# Substitutions in a minibinder against a pyrimidine/purine nucleoside phosphorylase

The surface covered by this binder was mostly β-strand, bordered by loops, with exposed phenylalanines among polar and charged side chains. It belongs to a pyrimidine/purine nucleoside phosphorylase from Nitrosomonadales, and the 82-residue helical binder met it mainly through helix 1.

Target sequence: MSQFDNVSVVKKANVFFDGKCVSHSVLFPDGTRKTVGVIMPGSQLTFNIDAPELMEITSGTCQVKIAGDTAAKTYTAGMQFNVAANSSFEIHAQDAVNYVCSFG

Starting binder: SAEQHAQRAKNYVERMARMGDFTQAQAELVMRMVEEFAREHLFRFGRMLGENSPLGQRMMARVEQQMRQMVDRMARIFKAQQ

Here is the predicted structure of the unmutated complex.
Amino acid sequence: MSQFDNVSVVKKANVFFDGKCVSHSVLFPDGTRKTVGVIMPGSQLTFNIDAPELMEITSGTCQVKIAGDTAAKTYTAGMQFNVAANSSFEIHAQDAVNYVCSFG
Amino acid sequence: SAEQHAQRAKNYVERMARMGDFTQAQAELVMRMVEEFAREHLFRFGRMLGENSPLGQRMMARVEQQMRQMVDRMARIFKAQQ
Repeated sequence: MSQFDNVSVVKKANVFFDGKCVSHSVLFPDGTRKTVGVIMPGSQLTFNIDAPELMEITSGTCQVKIAGDTAAKTYTAGMQFNVAANSSFEIHAQDAVNYVCSFG
Repeated sequence: SAEQHAQRAKNYVERMARMGDFTQAQAELVMRMVEEFAREHLFRFGRMLGENSPLGQRMMARVEQQMRQMVDRMARIFKAQQ
């Protein structure tokens, strides 16, 4: 069982892509923020990245193509990928994809 | 390039929205403000001074910083309304 202990959860959800991606911000004791979110089944989304991000997939199956890569790769629970600053990735969710995003 | 500078400012808006600093509606509004500002200022400097000239590059970077400052100001305004 994977969980965060001793954190604050922002009650208001972050809603993107017309409801296809929904997350909550999680505040850690050291002052850092992460988001815990879900991408709805069948979604095909493009994320444009300012500062570096780490995406950890916690449930579901998706294909991710990071800008500059030659091909998309498949990610499932327990897998993760890094995206550089000022880059992008495309993600296709085959089912409900759960994730944790770390910024910076 | 002017396009790259504009895109970096838009990426900043997207990050702030994903971190919860903007609602979806607020992010859409701020994105339009950034796009309009870039159209009016950033692309003009790139065309007029040359994207590869040292002066053109410095002016485009300055305009990008102004756009990020505008995004920060909007975040403070929206927070004050809560």

All structures and outcomes here were computed, and no affinity was measured. Each candidate was built from the incumbent, the best design up to that point, and compared with it.

## Candidate 1: E14S, R18L and Q24L

On binder helix 1, E14 hydrogen-bonded to target N48, while R18 lay against target F16, F47 and F103 and formed a salt bridge with E53. Binder Q24, on helix 2, grazed target V15, F16 and D18. The modelled interface deteriorated sharply, leaving no reliable pose, so the starting design remained the incumbent. Lost polar contacts were a plausible cause, though no one substitution could be blamed.

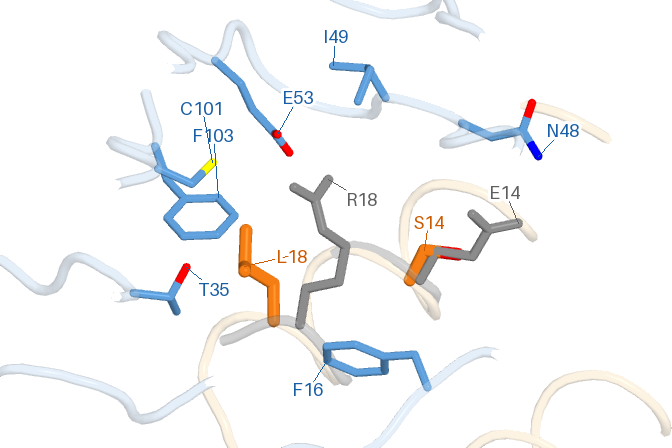
R18L and E14S overlaid on the incumbent's pose near target F16, N48, E53 and F103, with old side chains gray, new ones orange and target residues blue. The close-ups each come from a single predicted structure, whose polar contacts are dashed; some don't hold up in repeat predictions, and the text doesn't count them.

## Candidate 2: N11L, M19Y and R68H

Binder N11 rested on target N48, I49 and D50, hydrogen-bonding to the I49 backbone. Further along helix 1, M19 contacted target R33 and F103, and on helix 3, R68 paired with target D50. A large deterioration of the modelled interface followed. With no dependable placement, lost polar bonds could not be distinguished from crowding by tyrosine.

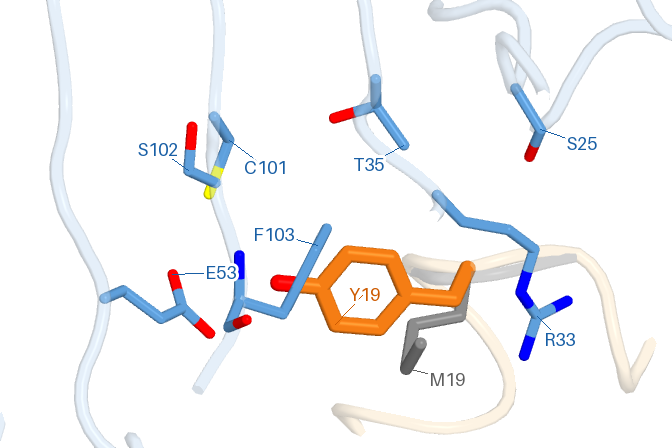
M19Y overlaid on the incumbent's pose near target S25, R33 and F103.

## Candidate 3: Q7H

Binder Q7, early in helix 1, only brushed target N48. The modelled interface deteriorated severely, and the binder's position became uncertain. So faint a contact did not explain the result.

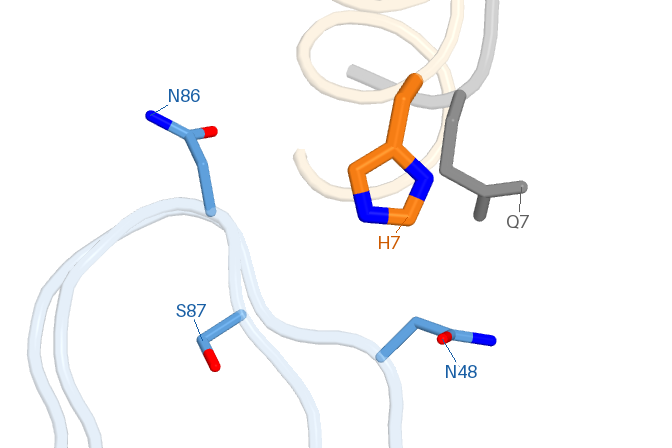
Q7H with target N48, N86 and S87.

## Candidate 4: N11L

This time the binder asparagine beside target N48, I49 and D50 was replaced alone. That was enough for the modelled interface to deteriorate greatly and lose its defined pose. Leucine is similar in size but has no side-chain hydrogen-bonding groups, so the bond to the target's I49 backbone probably mattered.

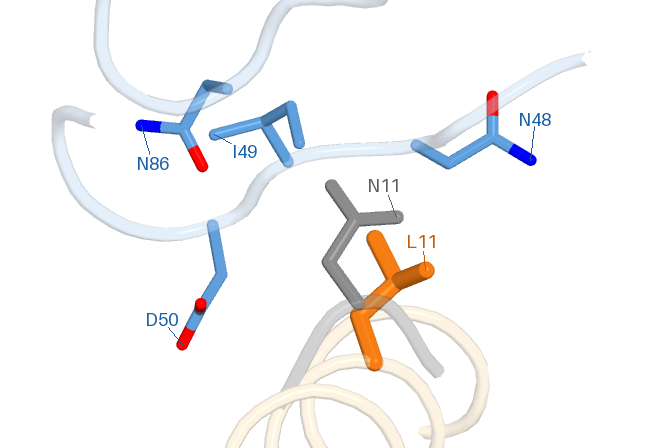
N11L among target N48, I49, D50 and N86.

## Candidate 5: Q7D

Aspartate replaced the binder glutamine that skimmed target N48. The modelled interface deteriorated badly, with no trustworthy pose. Both aspartate and histidine favor helices less than glutamine does, which might have contributed, but the contacts offered no explanation.

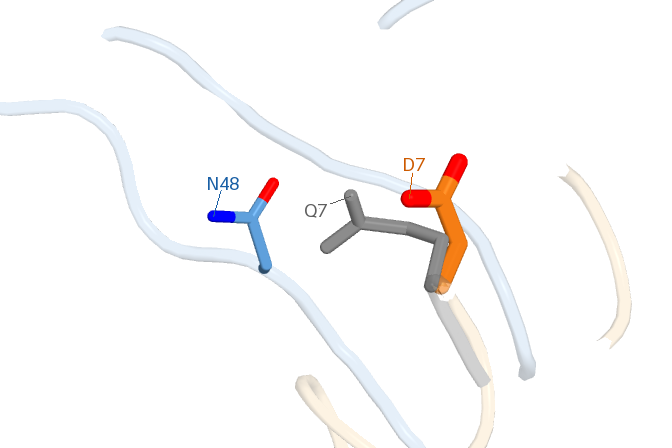
Q7D overlaid on the incumbent's pose beside target N48.

## Candidate 6: R18Q

Binder R18 touched three target phenylalanines as well as E53. With glutamine there, the modelled interface deteriorated steeply and could not be placed reliably. Arginine can lay its long chain and flat guanidinium against aromatic rings while pairing with a carboxylate. The shorter, neutral glutamine presumably could not do both.

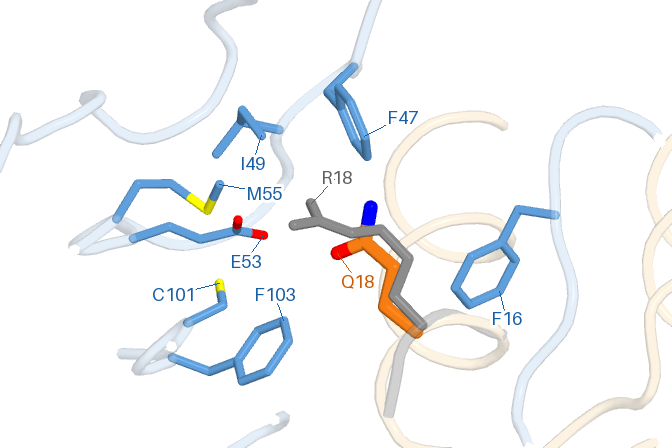
R18Q overlaid on the incumbent's pose among target F16, F47, E53 and F103.

## Candidate 7: M19H

Binder M19 nestled against target R33 and F103, and its backbone hydrogen-bonded to target S25 and R33. The modelled interface deteriorated markedly, leaving the pose unresolved. Histidine has the same backbone groups, so the likelier problem was a rigid, polar ring replacing a flexible, nonpolar chain.

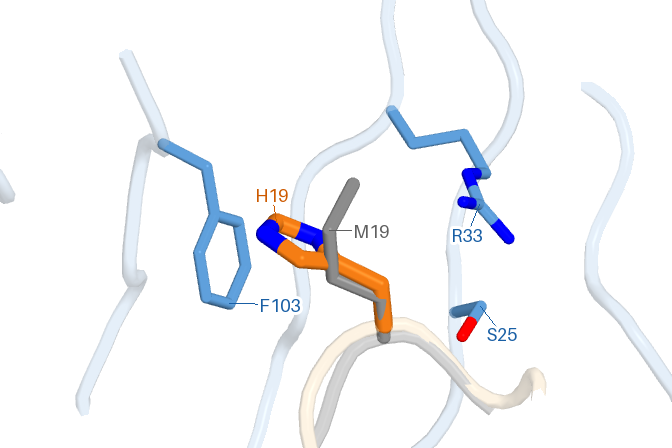
M19H overlaid on the incumbent's pose near target S25, R33 and F103.

## Candidate 8: R15L

On helix 1, binder R15 contacted target D50, A51 and F103, making a salt bridge with D50. Here the modelled interface deteriorated heavily, and no credible pose emerged. Leucine might have suited the phenylalanine, but it probably could not make up for the lost charge pair.

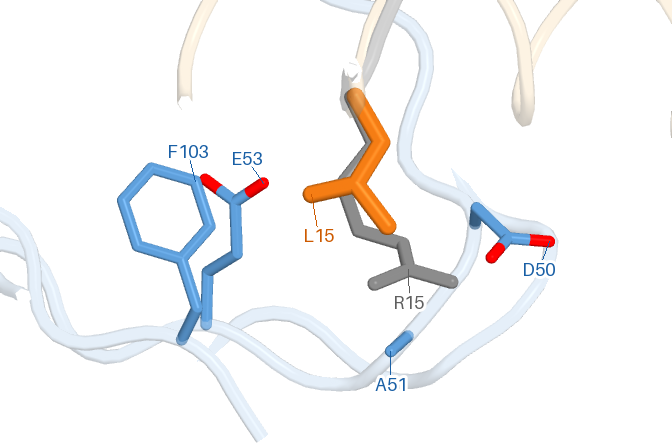
R15L overlaid on the incumbent's pose near target D50, A51 and F103.

## Candidate 9: A17L, M19Q and G20A

Binder A17 lightly touched target N14 and F16, M19 sat against target R33 and F103, and G20, in the loop after helix 1, grazed target N14 and S25. The modelled interface deteriorated drastically, with no settled pose. A more polar residue at 19 or a stiffer loop could have been responsible, and the leucine's effect could not be separated out.

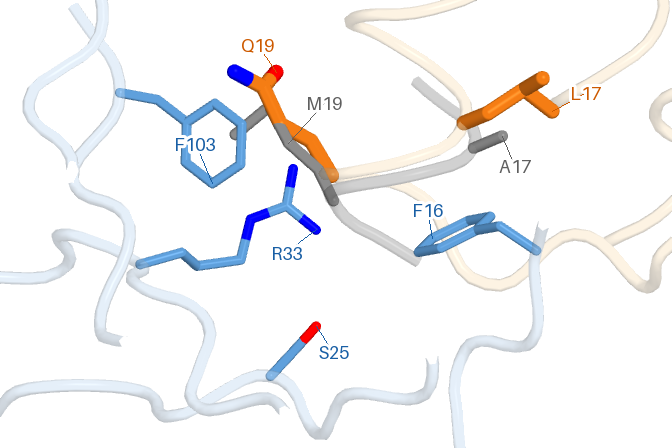
M19Q and A17L overlaid on the incumbent's pose near target F16, R33 and F103.

## Candidate 10: D21N, T23I and R68E

In the binder's loop, D21 paired with target R33 and T23 brushed target K12. Binder R68 paired with target D50. The deterioration of the modelled interface was severe, and the pose unreliable. The likely problem was electrostatic, since one salt-bridge partner had been neutralized and another reversed.

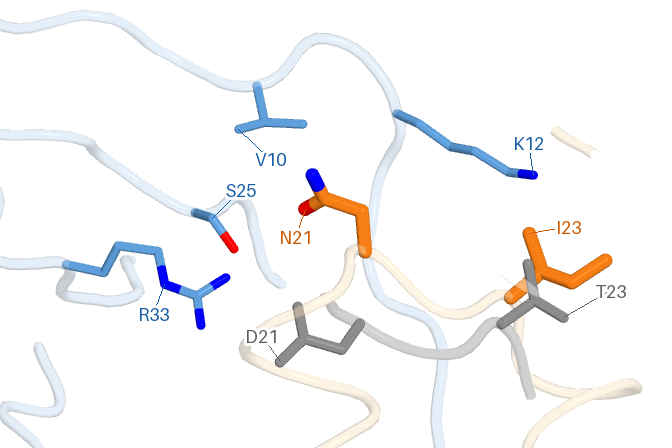
D21N and T23I overlaid on the incumbent's pose near target K12 and R33.

## Candidate 11: R8N, R15N and M19L

Along binder helix 1, R8 leaned on target N86, R15 paired with target D50, and M19 met target R33 and F103. The modelled interface deteriorated sharply and lacked a dependable pose. Losing R15 could have sufficed, as in candidate 8, so this said little about leucine at 19.

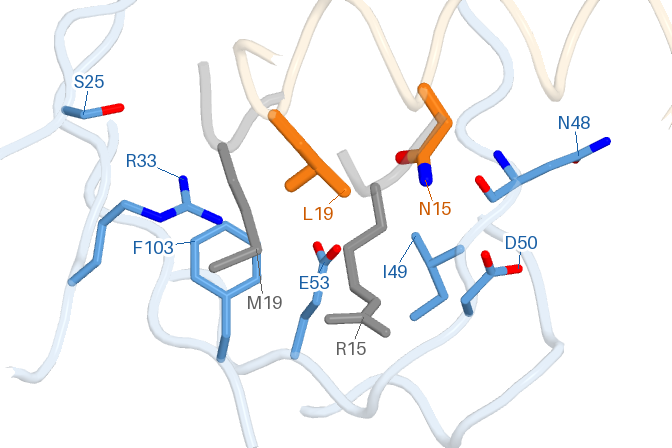
M19L and R15N near target R33, D50 and F103.

## Candidate 12: R18M

Methionine replaced the binder arginine lying between target F16, F47, F103 and E53. The modelled interface deteriorated greatly, with no convincing placement. Methionine is long and suits aromatic neighbors, so this result, alongside R18Q, suggested that the site needed the charged guanidinium too.

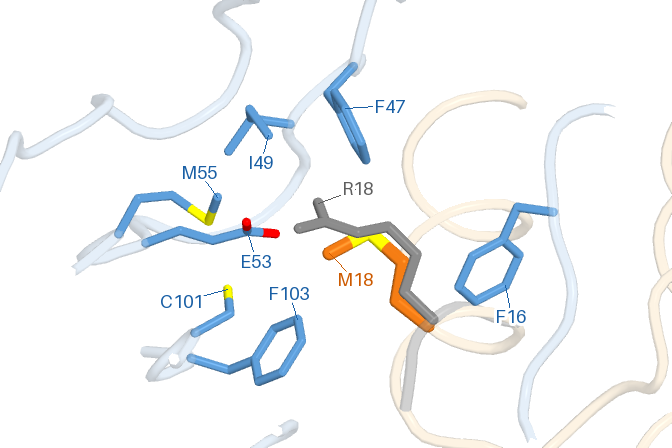
R18M overlaid on the incumbent's pose among target F16, F47, E53 and F103.

## Candidate 13: A6Y, E14Q and M33R

Binder A6 on helix 1 and M33 on helix 2 had no persistent target contacts, while E14 hydrogen-bonded to target N48, including its backbone. The modelled interface improved, and this candidate became the incumbent.

Binder Y6 and R33 made no steady contacts either, and Q14 only grazed target N48, so the contacts did not explain the gain. A less negative binder might have suited the area around target D50 and E53, but none of the three substitutions was tested alone.

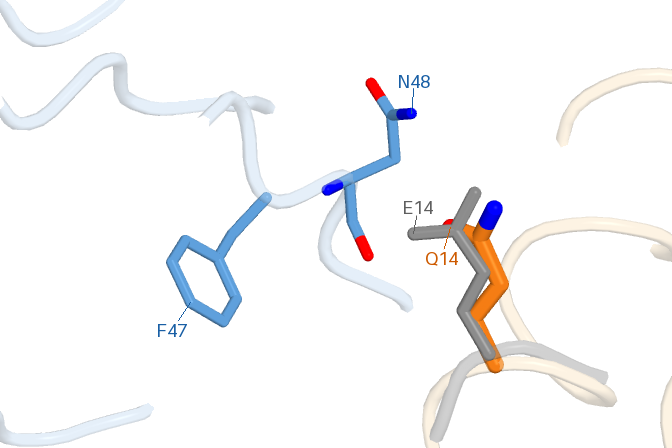
E14Q beside target F47 and N48.

## Candidate 14: Q14K, M19T and D21N

In the new incumbent, Q14 brushed target N48, while M19 and D21 both engaged target R33. The modelled interface deteriorated badly, no reliable pose remained, and candidate 13 was kept. Disturbing both partners of that target arginine was a plausible cause, although the lysine may also have contributed.

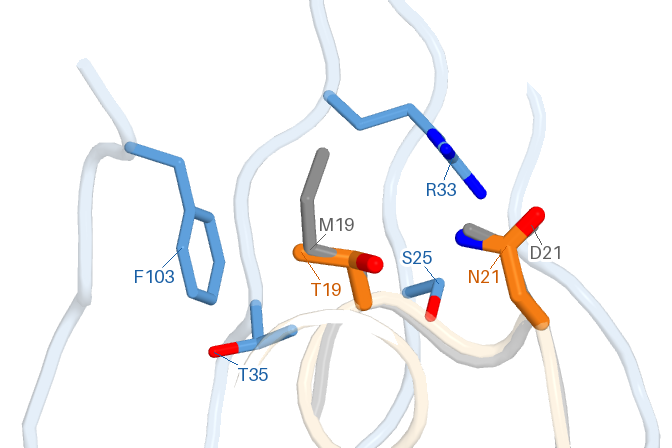
M19T and D21N overlaid on the incumbent's pose near target S25, R33 and F103.

## Candidate 15: A17M

Binder A17, late in helix 1, made only glancing contact with target N14 and F16. The modelled interface improved, making this the incumbent.

M17 now packed against target F16, probably because its longer, flexible chain could cover ring surface beyond alanine's reach. Binder Q14 gained packing with target N48 and a hydrogen bond to that residue's backbone. The backbone of binder R18 also bonded to target N14, while binder R15 lost contact with target A51.

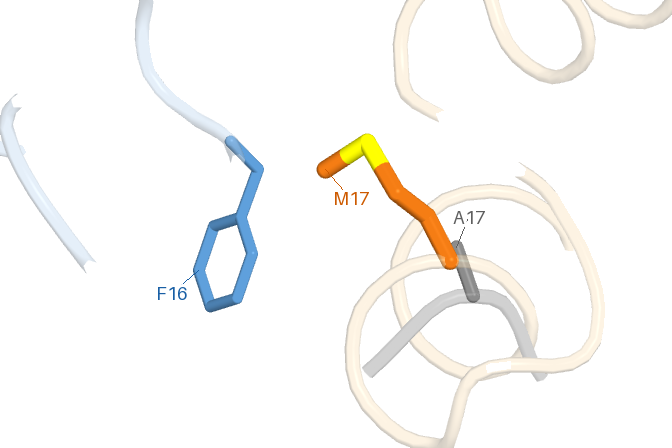
A17M beside target F16.

## Candidate 16: Q7Y, R18H and G20A

Binder Q7 skimmed target N48, and G20 skimmed target N14 and S25. Binder R18 held its phenylalanine contacts, its salt bridge with target E53 and its backbone bond to target N14. The modelled interface deteriorated severely, leaving the pose uncertain and the incumbent unchanged. Histidine is shorter than arginine and mostly neutral, a sufficient-looking explanation, though the other substitutions may have added to the loss.

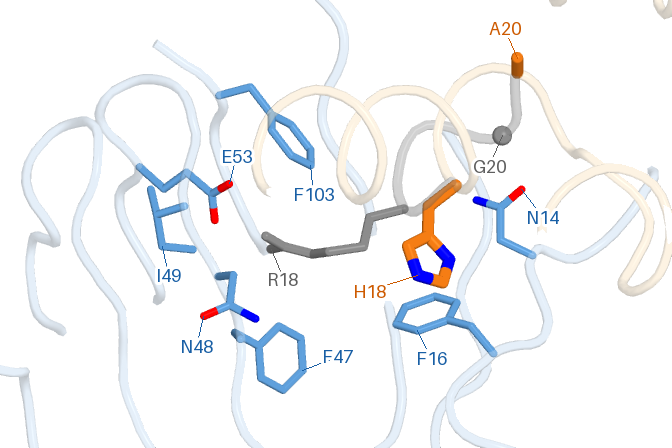
R18H and G20A overlaid on the incumbent's pose near target N14, F16, E53 and F103.

## The resulting design

Candidate 15 was the overall best, carrying A6Y, E14Q, A17M and M33R.

Final binder: SAEQHYQRAKNYVQRMMRMGDFTQAQAELVMRRVEEFAREHLFRFGRMLGENSPLGQRMMARVEQQMRQMVDRMARIFKAQQ

Its modelled interface was confidently placed and greatly improved over the start. Binder Q24, though unchanged, now lay against target F16 and hydrogen-bonded to target D18 and the backbones of F17 and D18. Binder E28 sat near target D18, a possible repulsion that went untested.

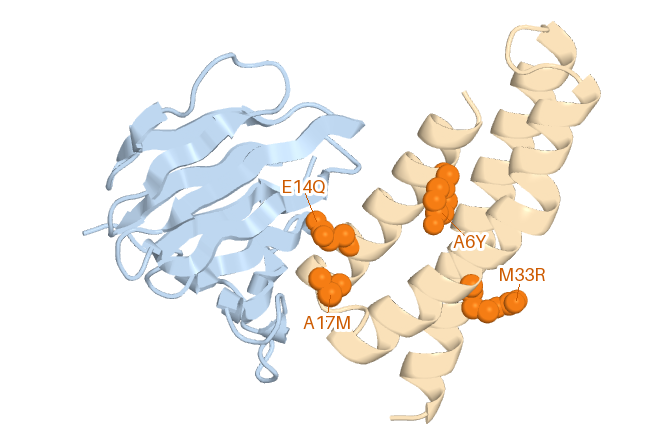
The final complex, with the target pale blue, the binder pale orange and side chains that differ from the start as orange spheres.

## What this target wants

The predictions favor a helix that covers the target's phenylalanines while satisfying the polar groups around them. Single substitutions supported binder R18 against target F16, F47, F103 and E53, binder R15 at target D50, and binder N11 at the target's I49 backbone. They also favored flexible, nonpolar methionines at binder position 17, on target F16, and position 19, beside target R33 and F103.

Binder Q14 at target N48 and the salt bridges from binder D21 and R68 look worth keeping, though those positions changed only in combinations. The predictions argue against neutralizing binder R15 or R18, making position 11 hydrophobic, or putting histidine at 19. They also favor leaving binder Q7 alone, since even that light contact tolerated neither histidine nor aspartate.